# Fitting antibody loops to an ArsR/SmtB family transcription factor

A surface that mixes acidic, basic and nonpolar side chains poses a chemical problem: a binder must cover the greasy parts without leaving charges or backbone groups deprived of both water and partners. The site considered here, formed largely by helices and loops of an ArsR/SmtB family transcription factor from Micrococcales, is such a surface. All structures and binding effects described here are computed, and none is an experimental measurement.

The target sequence is: MDMPAALFAARSLDSDHDLVPLVAVFNALGHKHRLSILRALLQAAEPLSVPELRVLVSGPATVLEHLKTLKAAGFVEIVGQGRASKWQVVPGSLDRAATLIASDGRQIPETAV

The starting binder is an antibody Fv: VH: QVQLVQSGAEVKKPGSSVKVSCKASGGSLRRSLVSWVRQAPGQGLEWMGWITQLTGNTNYAQKFQGRVIITADESSNTAYMELNSLKSEDTAVYYCAKTTVKEEYDSDGDYYEIDIIWGQGTMVTVSS VL: DIVLTQTPLSLPVSLGDQASISCRSSQSLLDSDGNTNLHWYLQKPGQSPKLLIYKVSNRHSGVPDRFSGSGSGTDFTLKISRVEAEDLGVYFCSQIGYAYRITFGAGTKLELK

A model of the two together, with the target as the first chain:
Amino acid sequence: MDMPAALFAARSLDSDHDLVPLVAVFNALGHKHRLSILRALLQAAEPLSVPELRVLVSGPATVLEHLKTLKAAGFVEIVGQGRASKWQVVPGSLDRAATLIASDGRQIPETAV
Amino acid sequence: QVQLVQSGAEVKKPGSSVKVSCKASGGSLRRSLVSWVRQAPGQGLEWMGWITQLTGNTNYAQKFQGRVIITADESSNTAYMELNSLKSEDTAVYYCAKTTVKEEYDSDGDYYEIDIIWGQGTMVTVSS
Amino acid sequence: DIVLTQTPLSLPVSLGDQASISCRSSQSLLDSDGNTNLHWYLQKPGQSPKLLIYKVSNRHSGVPDRFSGSGSGTDFTLKISRVEAEDLGVYFCSQIGYAYRITFGAGTKLELK
Repeated sequence: MDMPAALFAARSLDSDHDLVPLVAVFNALGHKHRLSILRALLQAAEPLSVPELRVLVSGPATVLEHLKTLKAAGFVEIVGQGRASKWQVVPGSLDRAATLIASDGRQIPETAV
Repeated sequence: QVQLVQSGAEVKKPGSSVKVSCKASGGSLRRSLVSWVRQAPGQGLEWMGWITQLTGNTNYAQKFQGRVIITADESSNTAYMELNSLKSEDTAVYYCAKTTVKEEYDSDGDYYEIDIIWGQGTMVTVSS
Repeated sequence: DIVLTQTPLSLPVSLGDQASISCRSSQSLLDSDGNTNLHWYLQKPGQSPKLLIYKVSNRHSGVPDRFSGSGSGTDFTLKISRVEAEDLGVYFCSQIGYAYRITFGAGTKLELK
């Protein structure tokens, strides 16, 4: 993918190794309905079932498929067993994704604290 | 048990606005869909729109698009419906209705139960 | 929007009769997850509507088993096996479907002959 003008101020994305995790993040999060599901899970501050998400999320009948996509990328997880299972955001997953987006992998501490 | 208590009856002049409140007690609106439905005298039910309080998403019936504003306030556990530019044909009882989901493992082809609770209704009369 | 057509609009009965009310939608109510969000309400004079049947055939808590719902796709039926006095009033079908817009049938008034 060519570097768009908006990204030339960011650190270089020089190799396929650096791009693979970043592409996975954008693939998982680059959907209105998946972002709506994540928002609902974060706002609820508790695990939610598929039927609960269907009530709370404006959009698709395919909530479960979106949850599976988010799970495969490490953003959500199942809690509980069998029919009682619910979904929640994996702790720290969004923070790790934000760090990946903001850096080229060569971090220098902001201060010598 | 959850109850929805709506604000009192109102008499309005054409061209004015009305804002009806719907306060939940015994339970939260947070994980629910709140719909607004009106019923003109002797007529059927007419959906106006809904809000999901947790996400802030709204959806309005086309007939009311541009005239209706549905909001919710988490701190007071209250939903609101404002209807602008009132006309005599807007004379109706206005209901709020709350949809929630309970988990259900043995439902027919589905594993959740739906519960829908209606407020008592608010009569709005628009007359010159 | 999806149009729901109820028939009949008025249904005179004697107590103990079987009653049958039809609701037909302008398009299929089956969503991509296999769910059909068609509901039935009873509104008694001077009261708010009350849920009877959710998702075609599921009786809401406290609804007598003389009420049953059936149907699929575009054609749905509410049946009352033996009408009692407390069953009199106006019955509505409703759907929440494509793009989560809600519509109602015009209602069926169940009344004594």

Numbering runs sequentially along each chain. Binder residues carry the prefix VH or VL, and unprefixed residues belong to the target. Each variant is compared with the reference, the best design so far, and its substitutions are carried forward only if it becomes the new reference.

## The heavy-chain loops and their light-chain neighbours

The first variant combines VH R31S, VH T55R, VH Y105N and VL Y100D, and is predicted to bind more weakly. In the reference, VH R31 forms salt bridges with E46 and E52, VH T55 hydrogen-bonds to the L56 backbone, VH Y105 lies against R83, and VL Y100 covers S58 and G59. The variant cannot be placed reliably on the target, and no single substitution can be blamed.

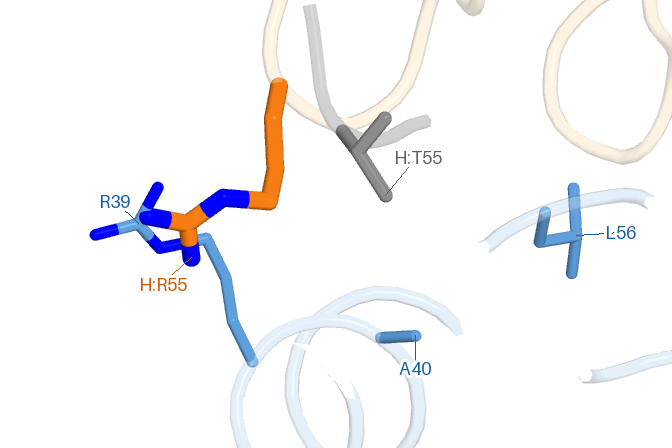
VH T55R is laid onto the reference pose near R39, A40 and L56, with the old side chain gray, the new one orange and target residues blue. Only one of the repeated predictions is pictured each time, with dashes for its possible hydrogen bonds; the text goes by what most predictions agree on, which may be fewer bonds.

VH Y112T alone is expected to hurt. The tyrosine, in CDR-H3, rests against P51, a common pairing of aromatic and proline rings. Threonine may be too short to reproduce it, although the new geometry is uncertain.

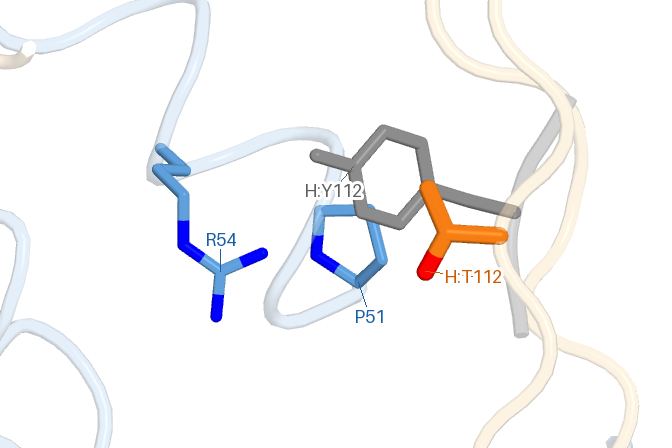
VH Y112T is shown with P51 and R54.

Pairing VH R30M with VH D106T is predicted to be damaging. VH R30, in CDR-H1, hydrogen-bonds to the Q43 backbone and contacts A44, whereas VH D106 only grazes R83. Methionine lacks arginine's hydrogen-bond donors, a plausible cost, but the pair yields no dependable structure in which to check this.

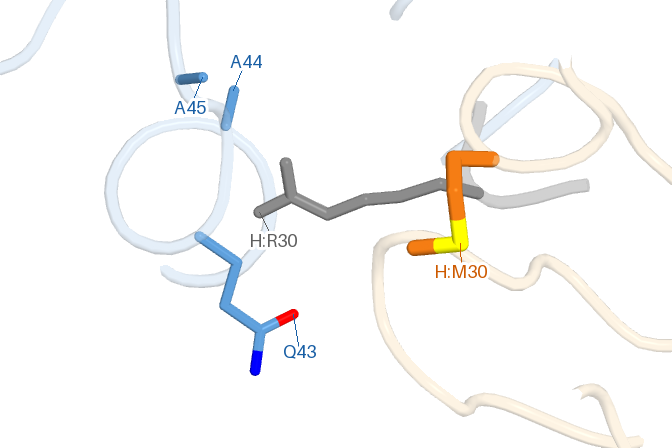
VH R30M is shown with Q43, A44 and A45.

A variant with VH L54G, VH Y105H, VH Y111W and VH Y112F is predicted to bind more weakly. VH L54, in CDR-H2, nestles against Q43, A44 and L56, and glycine removes that nonpolar side chain. The tyrosines meeting R83 and P51 also change, as does VH Y111, which has no consistent partner. With the binding mode unresolved, the cause remains open.

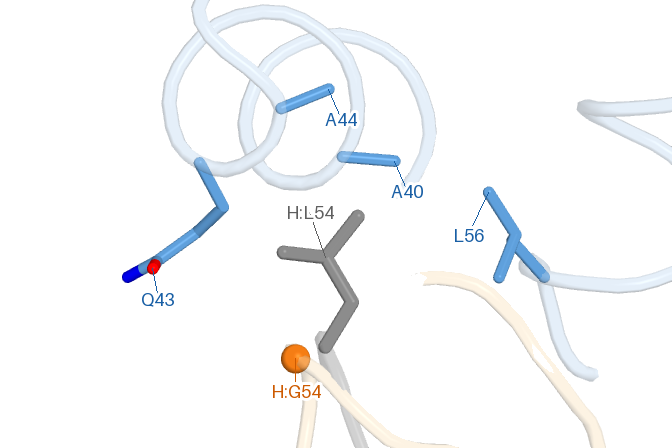
VH L54G is laid onto the reference pose beside A40, Q43, A44 and L56.

Together, VH T55K, VH Y105F, VH Y111F and VL S32N are expected to hurt. Lysine replaces the threonine bonded to the L56 backbone, two tyrosines lose their hydroxyls, and a serine skimming A61 and T62 grows larger. Loss of the threonine's bond may contribute, but the new contacts cannot be established.

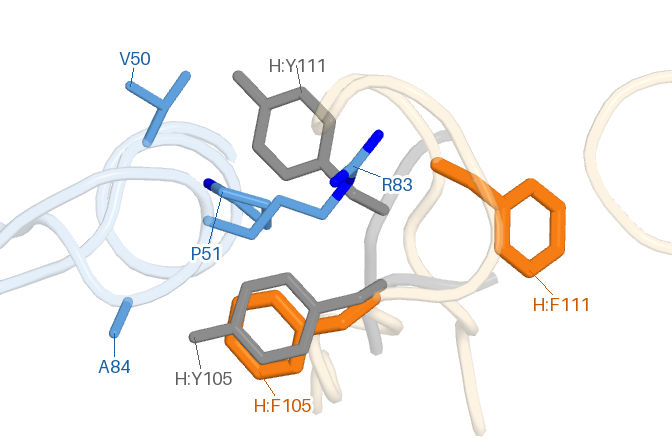
VH Y105F and VH Y111F are shown with V50, P51, R83 and A84.

On its own, VH R30I is predicted to be damaging. No convincing complex emerges, but an isoleucine side chain cannot donate a hydrogen bond to the Q43 backbone. Like the methionine variant, this suggests that hydrophobic bulk is a poor substitute for arginine's polar tip.

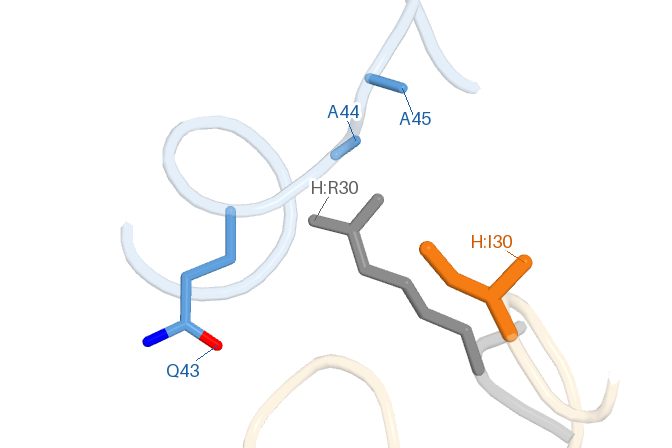
VH R30I is shown with Q43, A44 and A45.

With VH S32Y and VH L54F, the antibody is predicted to bind more weakly. The serine lies at the fringe of V55 and L56, and the leucine already fits against L56. Two aromatic rings may crowd this region, though their placement is uncertain.

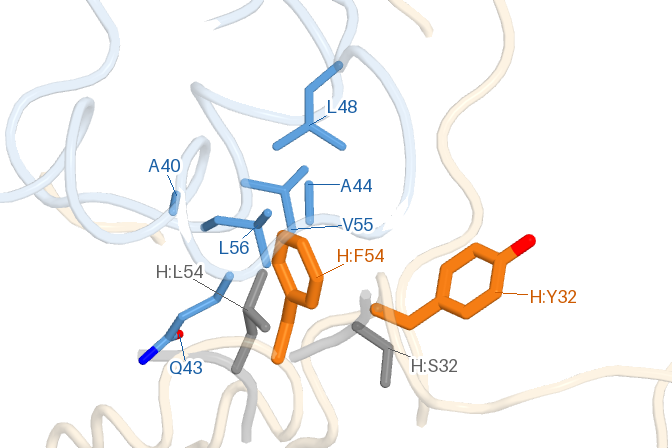
VH L54F and VH S32Y are shown with A40, Q43, A44, L48, V55 and L56.

VH R31K is predicted to be advantageous, and this variant becomes the reference. Lysine keeps the salt bridges to E46 and E52 and stays near the like-charged K86, while its packing moves from E46 to L48 and E52. Elsewhere, VH N57 trades contact with S58 for a hydrogen bond to R39, VH D110 gains a salt bridge to R54, and VH T55 loses its bond to L56. The slimmer cation may fit this acidic patch better while preserving the charge pairing.

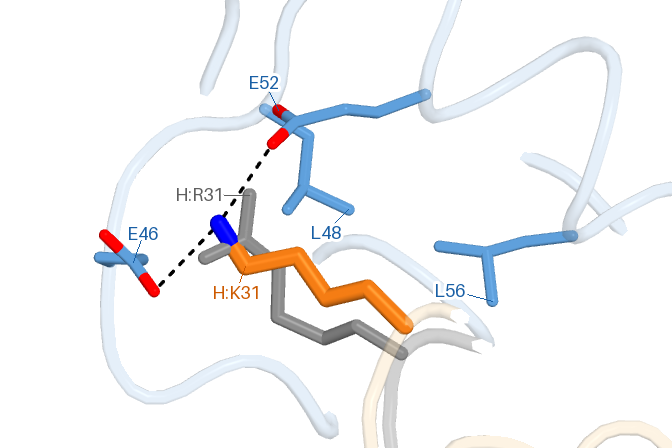
VH R31K is shown with E46, L48, E52 and L56.

## CDR-H3, CDR-L3 and the target loops

VH Y112D is predicted to be tolerated, with no clear gain, so the reference stands. Aspartate still contacts P51, although the recently gained bonds to R39 and R54 disappear. An aromatic ring is thus dispensable in this background, and size alone does not explain the earlier threonine result.

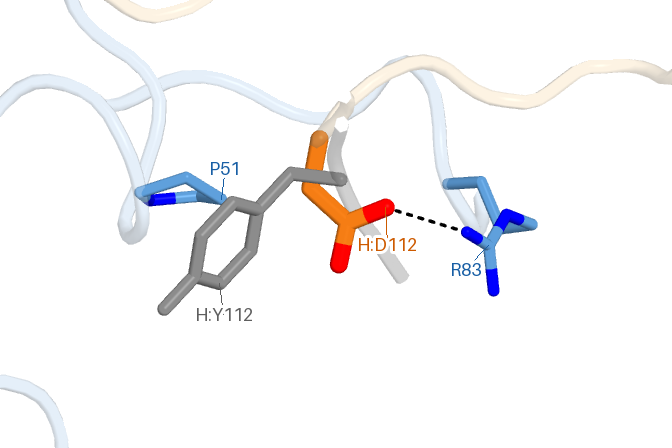
VH Y112D is shown near P51 and R83, with the old binder laid onto the new pose.

The variant carrying VH D110L and VL Y100N is predicted to bind more tightly and becomes the reference. The binder shifts on the target. VH L110 gives up the aspartate's salt bridge to R54, lies against A84 and bonds to R83 through its backbone. R83 also gains a salt bridge with VH D106 and backbone hydrogen bonds from VH D108 and VH G109. In CDR-L3, asparagine retains the tyrosine's contact with S58 but releases G59 and P60. The network around R83 probably outweighs these losses, though neither substitution can be credited separately.

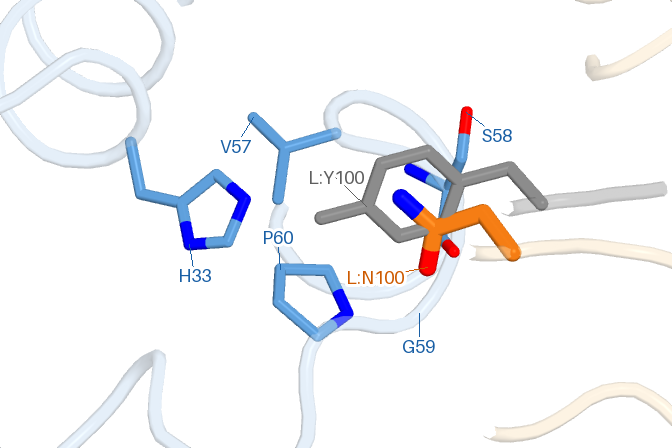
VL Y100N is shown with H33, V57, S58, G59 and P60.

Combining VH L110Y with VH Y112D is expected to hurt. The new tyrosine keeps the backbone bond but leans on R83 instead of A84, while the aspartate keeps P51 and loses S49. R83 loses its links to VH D106 and VH G109, which may explain the decline. Because the pose has shifted, aspartate's earlier tolerance does not clear it of blame.

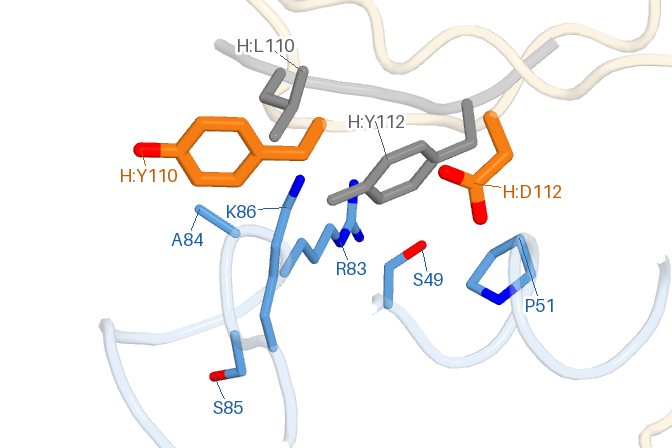
VH Y112D and VH L110Y are shown with S49, P51, R83, A84, S85 and K86.

VH Y111M is predicted to be roughly neutral and is not retained. Either side chain merely brushes R83. VH G109 loses its bond to R83 while VH T55 gains a backbone bond to R39, changes that may offset each other.

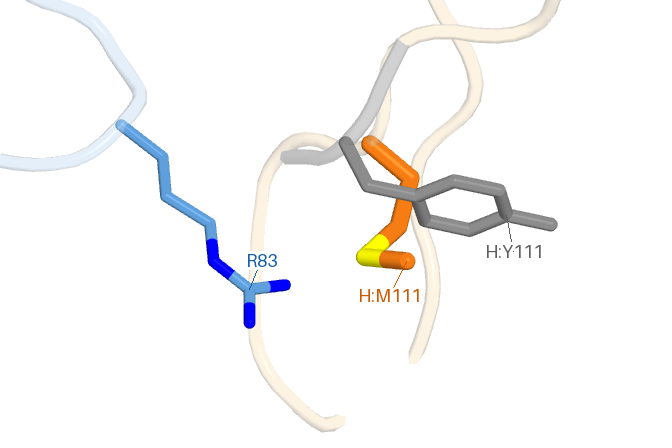
VH Y111M is shown with R83.

## CDR-H1 and CDR-H2 at the helices

VH L33Y with VH L54Y is predicted to be severely damaging. In the reference, VH L33 meets S58, and VH L54 fits among A40, Q43, A44 and L56. The variant has no trustworthy docked arrangement. Overcrowding would fit both this result and the earlier phenylalanine variant, but neither isolates VH position 54.

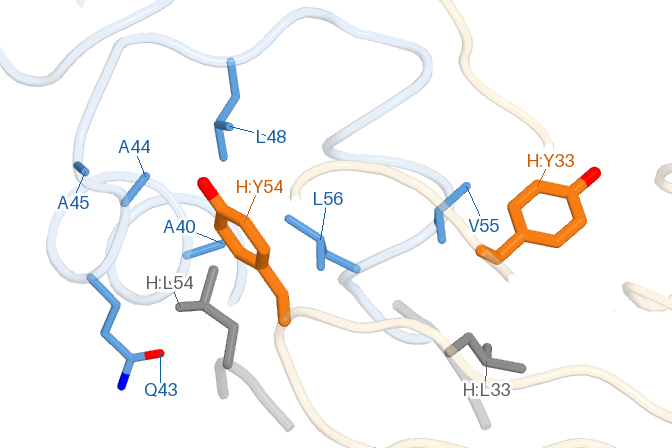
VH L54Y and VH L33Y are shown with A40, Q43, A44, A45, L48, V55 and L56.

The single substitution VH S32L is expected to hurt greatly. Serine's marginal contact with V55 and L56 does not explain so large an effect, and the variant cannot be positioned with confidence. Given the earlier tyrosine variant, a small residue may be needed to preserve the shape of CDR-H1.

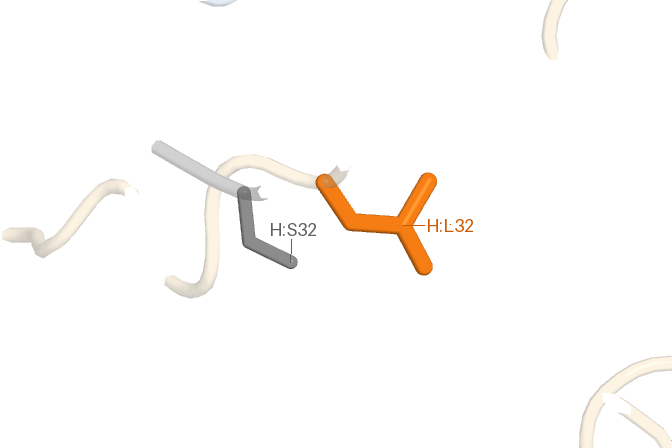
VH S32L is shown with no target residue close enough to draw.

## CDR-H3 and the light-chain rim

With VH G109H, the antibody is predicted to bind far more weakly. Glycine's backbone bond to R83 vanishes, and histidine finds no lasting partner. VH D106 and VH D108 also release R83, and VH L110 leaves A84; a new salt bridge from VL D31 to R54 does not compensate. Glycine probably permits a backbone conformation that aligns its neighbours with the target.

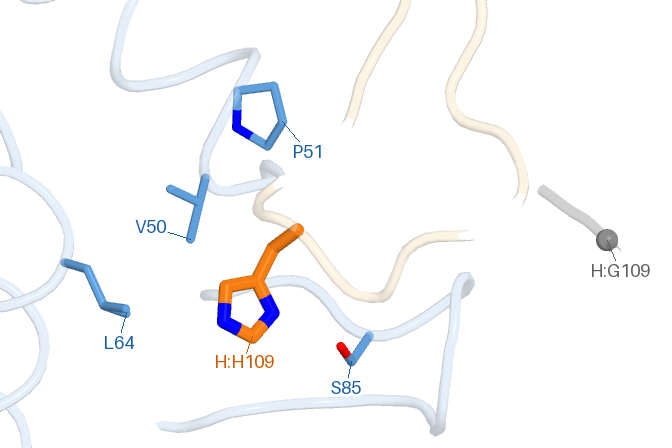
VH G109H is shown with V50, P51, L64 and S85, with the old binder laid onto the new pose.

The combination of VH T100S, VL N35E, VL I96T and VL Y98D is expected to help and gives the new reference. Direct contacts explain little: VH position 100 still has no steady partner, VL position 35 still only skims R54, VL T96 loses a faint contact with S58, and VL D98 gains one with A61. However, VH Y112 now lies against A84 and K86 and hydrogen-bonds to the A84 backbone, while the bonds from VH N57 to R39 and VH D108 to R83 are lost. The benefit may therefore be indirect, and it cannot be assigned to one substitution.

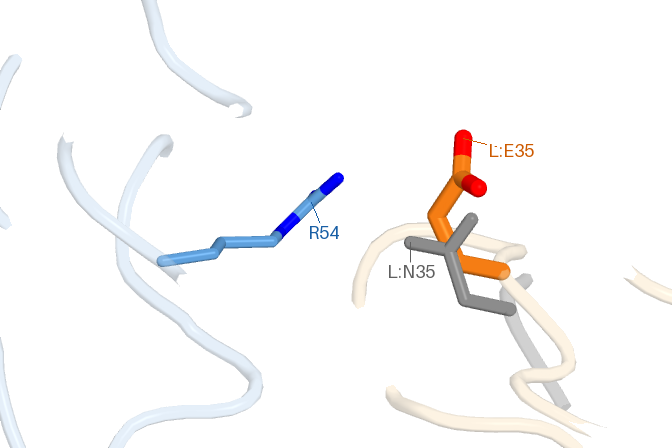
VL N35E is shown with R54.

## The whole interface

This last variant is the best overall and is predicted to bind far more tightly than the start, with a confidently modelled interface. It carries VH R31K, VH T100S, VH D110L, VL N35E, VL I96T, VL Y98D and VL Y100N.

Its sequence is: VH: QVQLVQSGAEVKKPGSSVKVSCKASGGSLRKSLVSWVRQAPGQGLEWMGWITQLTGNTNYAQKFQGRVIITADESSNTAYMELNSLKSEDTAVYYCAKTSVKEEYDSDGLYYEIDIIWGQGTMVTVSS VL: DIVLTQTPLSLPVSLGDQASISCRSSQSLLDSDGETNLHWYLQKPGQSPKLLIYKVSNRHSGVPDRFSGSGSGTDFTLKISRVEAEDLGVYFCSQTGDANRITFGAGTKLELK

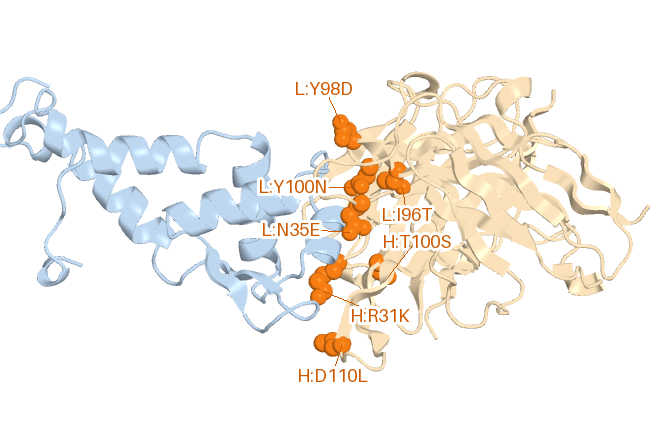
The final complex shows the target in pale blue and the binder in pale orange, with side chains that differ from the start as orange spheres.

The predictions favor positive charge in CDR-H1: lysine at VH 31 for E46 and E52, and arginine at VH 30 for E46 and the backbone of Q43 and A44. Beside these, they favor a medium-sized aliphatic residue at VH 54 against Q43, A44 and L56, although this position is varied only in combinations.

In CDR-H3, the favored arrangement holds R83 with an aspartate at VH 106 and the backbone of a glycine at VH 109, while VH L110 and VH Y112 cover A84. The light chain adds polar partners, VL D33 for the charge of R54 and VL N100 for the backbone of R54 and V55.

The predictions argue most strongly against enlarging VH S32 or VH G109, or placing tyrosines at both VH 33 and VH 54. They also disfavor a nonpolar side chain at VH 30.